# Tuning a minibinder against a TetR-type protein

The surface this binder covers is mostly helical, a mix of aromatic rings, small nonpolar side chains, histidines and arginines, with a short piece of loop. It belongs to an HTH TetR-type domain-containing protein.

Target sequence: MKQTSVADDVLRAALGLFAAQGYANTSVQQVVEAAGVTKGAMYHYFQSKDDLLFAIYDRMLTLQTDHLETIVARGEPVDATLRAACVDVIETSIDFLLEGTVFFRSVHMLSQPRQQEVTRRRRAYHDTFTALVEKGQAEGLYRTDIPRGVLVAHFFADVHYLPTWFSTDGPETKEQVAAQLTELFLTGVAAAPGRG

The starting design is an 87-residue helical minibinder: MPKSPAERMIEALTDEELERFKKDLGLIPPEYAELSREDLVLVVRIAGPGGQLSRYIEYLANADESRLNPLEQRMARIVRAAAARAS

Backbone model:
């Protein structure tokens, strides 16, 4: 049976504190106290608050990247692939809603090399997603009267807007929201006969 | 159709300001960083004043500086300069 690790306990505590009181107002001492570990145990895994913030975001980015790569690797028709990618990123963005919130407030606090790494990985994800839309356009499945970058930006605006209204206690489940937003996007990008 | 303040701001950016704005924006939603000026205007027009980019531009234009982090302060200086030229 898997037990929580020191690293997992520290990251969970750090995330909670960063969310509740802000990155700048959180000390390493507060994190280790909340996690129930010593500073020495934490420093075995994480050398600084910068490491903690990066690790929280690295976990989210790694999971979403791995999911997209797996979906693309199935080799299914582009419409099925894009649908699966849309559902996945909405669901995982809901799963990581707190991490995303902390990221937007704190990304400028990362060291420059880590800001560059986060940017590179997010752009790689975005480019893979955009390539699916491009392929669908080339195959005649998706509209070409709106630039693909604009279509993709519109979709991710919906994803990024989720924290302003989604609640696990609300009337809609994560799965319902993912299906609804995915269908809205796919309907909006579909090529129609004679569409100008 | 009348242009929104966000459309006018984007159109008023110099080429250098646009590239700097997009670089800072790319730390947050990377999907905007690769768009041309014309495509950014189209995003704003399609989503309308309630859209994410329009609301963020308005936030940068109007928020008290003490509420902005250093990244936001850099972007706000660009936005406010362009908005002044567009008015």

Binder helices 2 and 3 lie against target residues including F104, R122, H126 and A153. Helix 4 covers the target's I146, P147 and V150, helix 5 meets its A157 and Y161, and helix 6 reaches its H108.

Every structure and binding outcome here is a computer prediction, with nothing measured in the lab. Each mutant is built on the best design so far, the baseline, and compared with it.

1. L27T with D39V comes out far behind in the prediction. In the baseline, binder L27 rests on target Q115 and hydrogen-bonds through its backbone to target R122, while binder D39 meets target P147 and V150. Both replacements are beta-branched, which may strain their helices, but the mutant cannot be placed reliably on the target.

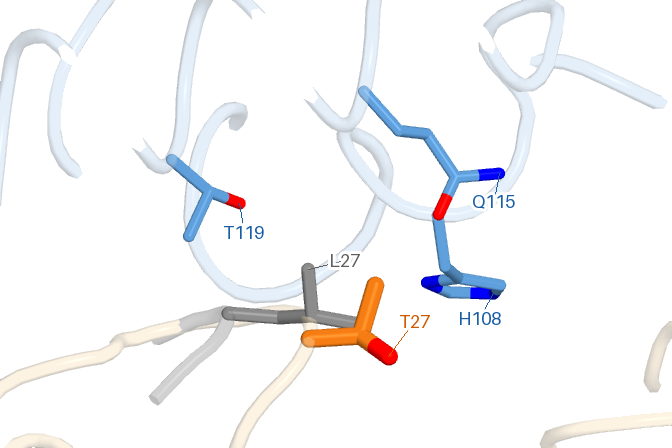
L27T near target H108, Q115 and T119, with the old side chain gray, the new one orange and target residues blue. Each close-up shows one of several predicted models, with close polar atoms joined by dashes; the description keeps to bonds found in a majority of the models.

2. E31F plus L35Y falls far behind. Binder E31 normally lies against target H126, A153 and F156, and binder L35 against target G149. Two aromatic rings may be too bulky here, though there is no dependable model of the new complex to confirm it.

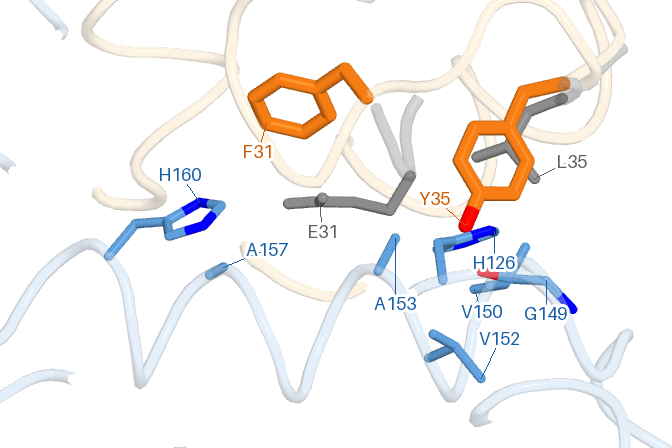
E31F and L35Y overlaid on the baseline pose, near target H126, G149 and A153.

3. Pairing L35N with V43F puts the design far behind, with its position on the target uncertain. The original side chains cover target G149 and V150, respectively. Asparagine's polarity or phenylalanine's bulk could each spoil that nonpolar fit.

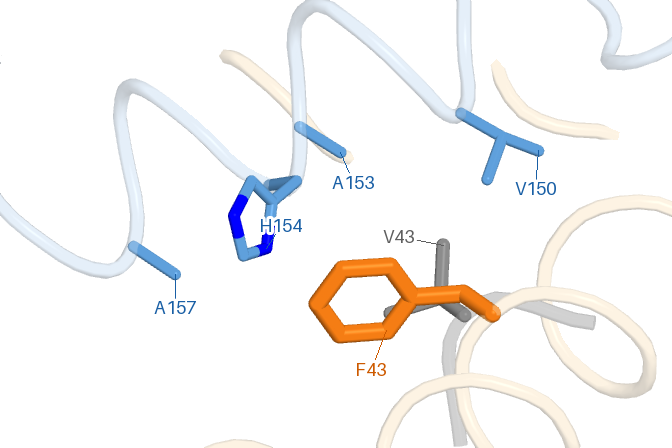
V43F beside target V150, A153, H154 and A157.

4. L42R with N69H comes out behind. The arginine keeps leucine's contacts with target P147 and V150, while binder position 69 leaves target H108 for F104 and R105. Binder D39 loses target P147, and new contacts form elsewhere with target H160 and Y161. Placing a charge on a nonpolar patch may outweigh those gains.

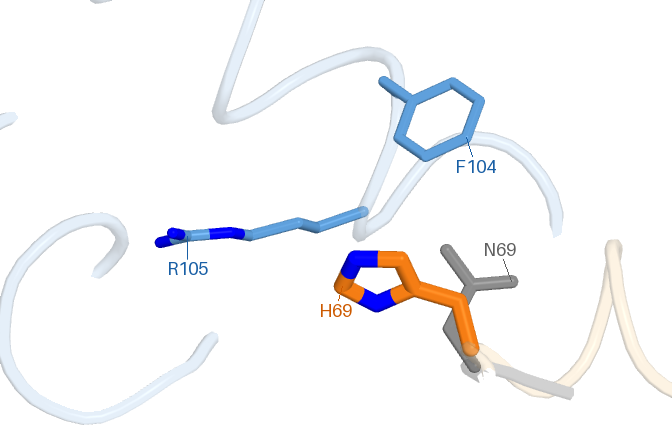
N69H near target F104 and R105, with the old binder overlaid on the new pose.

5. The prediction puts Q52K with N69Q behind the baseline. Binder position 52 shifts from target A157 to Y161, and the new Q69 only grazes target H108. Binder L27 also loses its backbone hydrogen bond to target R122, and binder E31 its contact with target H126, suggesting a wider loosening.

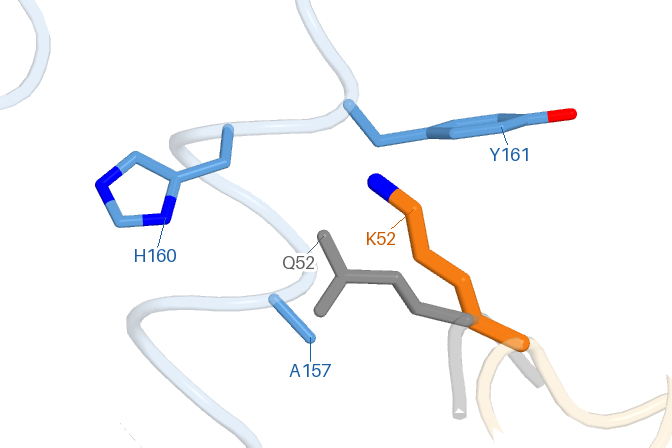
Q52K alongside target A157, H160 and Y161.

6. I28H and Y32R together land far behind, leaving no trustworthy bound arrangement. Binder I28 ordinarily presses on target F104, and binder Y32 on target A153. Both partners are nonpolar, so a polar histidine or a charged arginine is plausibly a poor match.

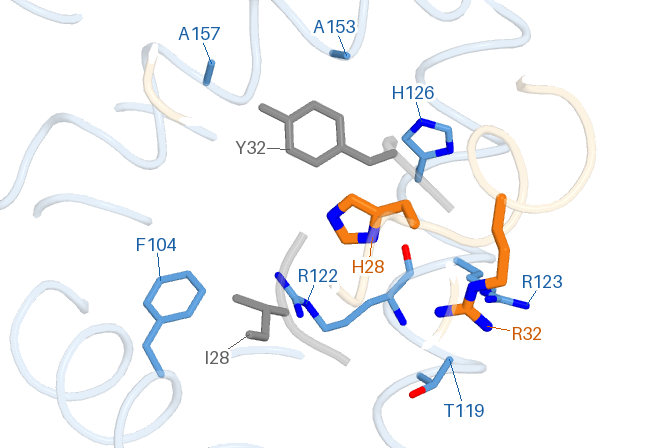
I28H and Y32R overlaid on the baseline pose, near target F104, R122 and A153.

7. E31I with L42Y finishes far behind. These mutations alter the binder's contacts with target H126, A153 and F156 at one site and P147 and V150 at the other. The modelled complex is too uncertain to show which change does the damage.

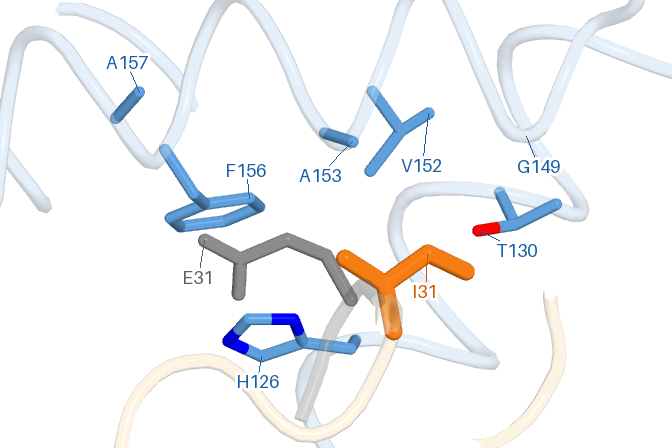
E31I among target H126, A153 and F156.

8. Combining L35W and V43K leaves the mutant far behind, without a clear docking position. A large ring replaces the leucine over target G149, and a charge replaces the valine on target V150. Crowding and the cost of burying lysine are both possible causes.

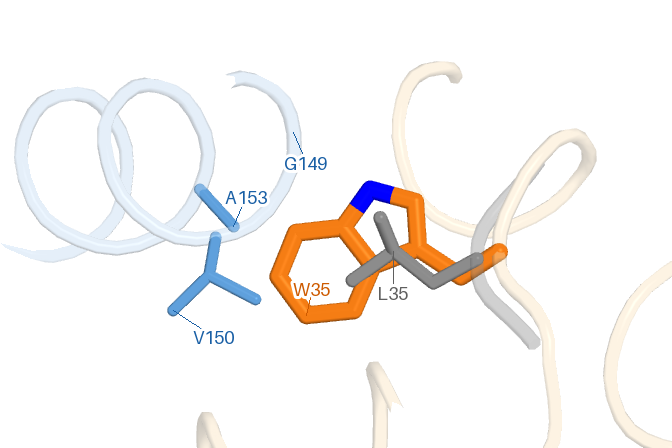
L35W overlaid on the baseline pose, beside target G149, V150 and A153.

9. A47N with R55V also comes out far behind. In the baseline, binder A47 just brushes target H154, while binder R55 lies against target Y161 and hydrogen-bonds to it. Valine's side chain cannot make that bond, which may matter, but the mutant's own contacts are unresolved.

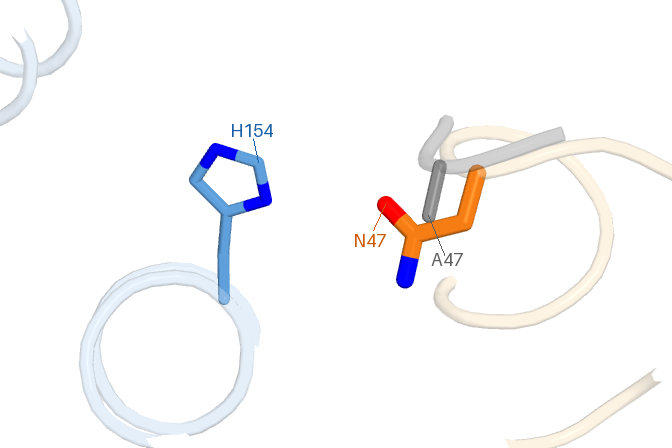
A47N next to target H154.

10. V43L comes out ahead in the prediction. This helix 4 position keeps its contact with target V150 and now reaches target H154 too. One extra carbon appears to fill the space better while keeping the contact nonpolar. V43L joins the baseline.

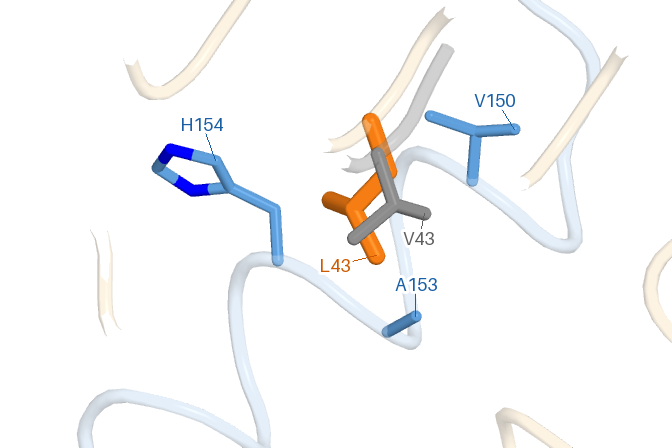
V43L with target V150, A153 and H154.

11. G26A comes out about level and is not kept. Glycine and alanine alike only skim target R122 from binder helix 2, so the added methyl group seems to have little to engage.

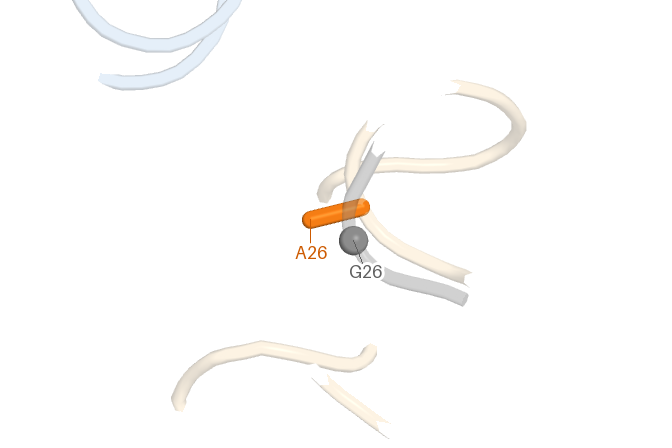
G26A, with no target residue close enough to be drawn.

12. With P30D and D39L, the design drops behind. Binder position 30 trades packing against target R122 for a salt bridge to target R123, and the new L39 still covers target P147 and V150. Binder P70 loses touch with target H108. Proline's rigidity and packing may be worth more than the charge pair, though D39L could share the blame.

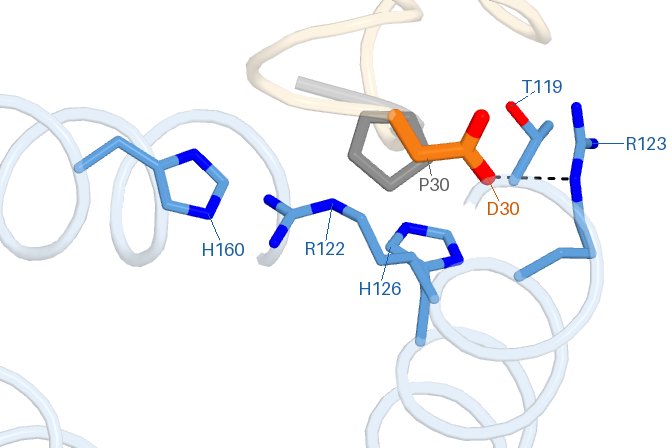
P30D near target R122, R123 and H126.

13. P29F with A61L moves ahead, and both mutations are carried forward. In a binder loop, proline hardly reaches target R122 or H160, whereas phenylalanine settles against H160. Binder Q52 gains a contact with that histidine too. Binder position 61 has no consistent target contact before or after, so the ring is the likelier contributor, although it is not tested alone.

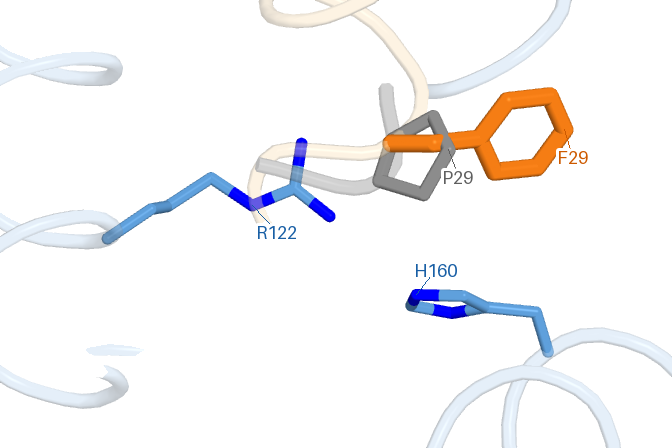
P29F beside target R122 and H160.

14. I46Q plus R55M ends up behind. Binder position 46 swaps its nonpolar contact with target I146 for a hydrogen bond to target H154, and methionine scarcely meets target Y161, where arginine rests in the baseline. The new bond apparently does not repay the lost packing.

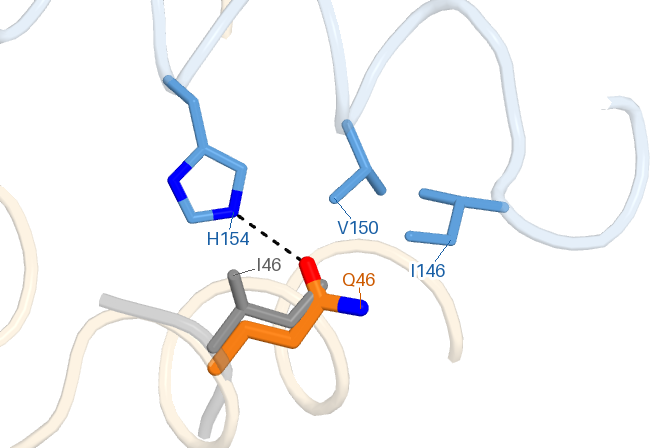
I46Q with target I146, V150 and H154.

15. F29W with E31T comes out ahead and becomes the baseline. Tryptophan keeps the contact with target H160 and extends to target F104. Threonine still meets target H126, A153 and F156, but gives up glutamate's hydrogen bond to H160. Binder E34 now sits near the like-charged target D127. The broader ring could explain the gain, as could a small uncharged residue at binder position 31.

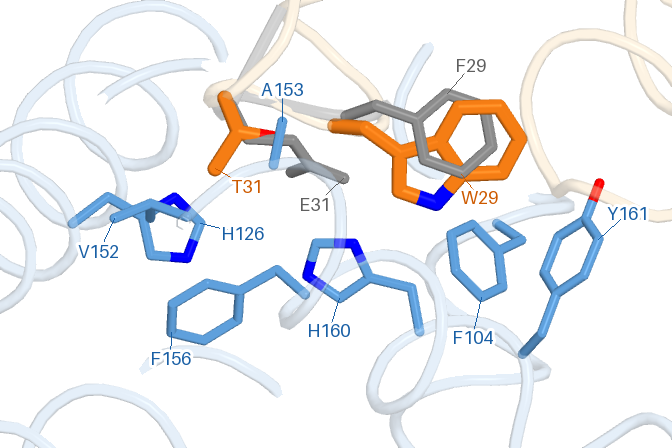
F29W and E31T among target F104, H126, A153, F156 and H160.

16. Y56F leaves the prediction essentially unchanged, so the baseline keeps tyrosine. Neither ring holds a steady contact with the target. Binder R55 picks up a hydrogen bond to target Y161, to no evident benefit.

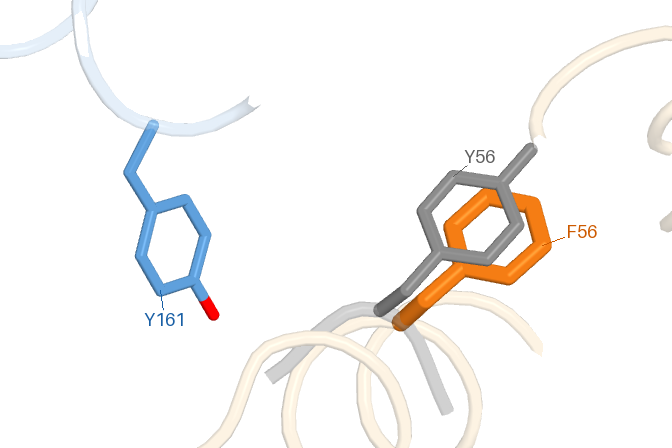
Y56F near target Y161.

17. E34K draws roughly level with the baseline and is not adopted. Lysine turns the like-charge pairing with target D127 into a salt bridge, which looks favorable on paper. The contacts do not explain why it makes so little difference.

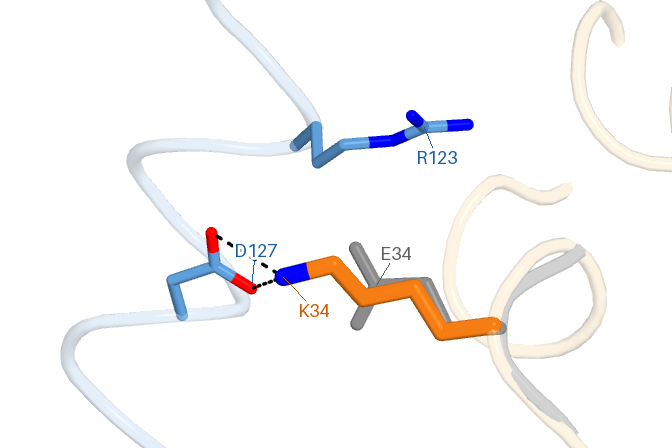
E34K alongside target R123 and D127.

18. I28V with L35I comes out far behind. Valine retains the contact with target F104 and the backbone hydrogen bond to target R122. Binder position 35, however, leaves target G149 and merely brushes V150, while binder Y32 loses target A153. That points toward leucine's shape mattering at position 35, without clearing I28V.

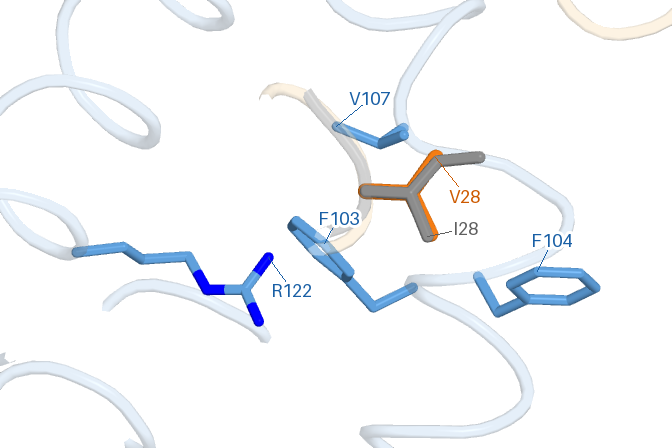
I28V beside target F103, F104, V107 and R122.

The best design overall is mutant 15, which differs from the start by P29W, E31T, V43L and A61L. It comes out far ahead of the start in the prediction, and its interface is modelled with confidence.

Final sequence: MPKSPAERMIEALTDEELERFKKDLGLIWPTYAELSREDLVLLVRIAGPGGQLSRYIEYLLNADESRLNPLEQRMARIVRAAAARAS

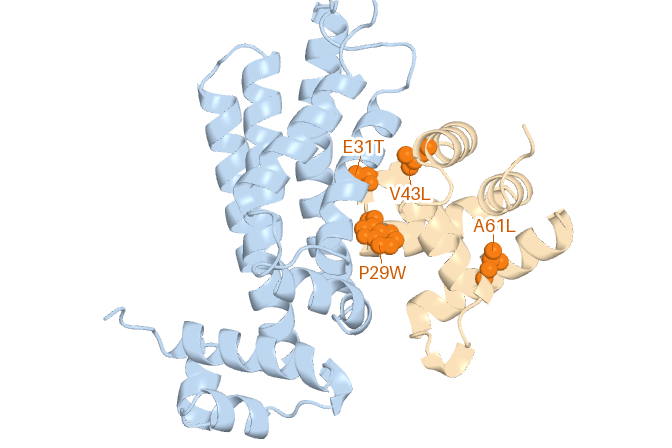
The whole final complex, with the target pale blue, the binder pale orange and side chains that differ from the start as orange spheres.

For this target, the predictions favor close, largely nonpolar packing. Binder L27 and I28 cover target V107, Q115 and F104 while their backbones hydrogen-bond to target R122. Next to them, the favored pairing is a large aromatic at binder position 29, spanning target F104 and H160, and a compact threonine at 31 against target H126, A153 and F156. Binder P30, Y32 and L35 rest on target R122, A153 and G149, respectively.

On binder helix 4, leucine at 43 is the one gain isolated by a single mutation, and nonpolar L42 and I46 cover the target's loop at P147 and I146. Binder Q52 and R55 lay long polar side chains against target Y161, and binder N69 and L71 meet target H108.

The predictions disfavor mutants that replace binder L27, I28 or L35, or that put charged, polar or aromatic side chains in place of helix 4's nonpolar contacts, though all of this evidence comes from paired mutations. Extra salt bridges and hydrogen bonds bring no clear predicted benefit. The mutants that come out ahead keep the existing packing and extend it to a neighboring target residue.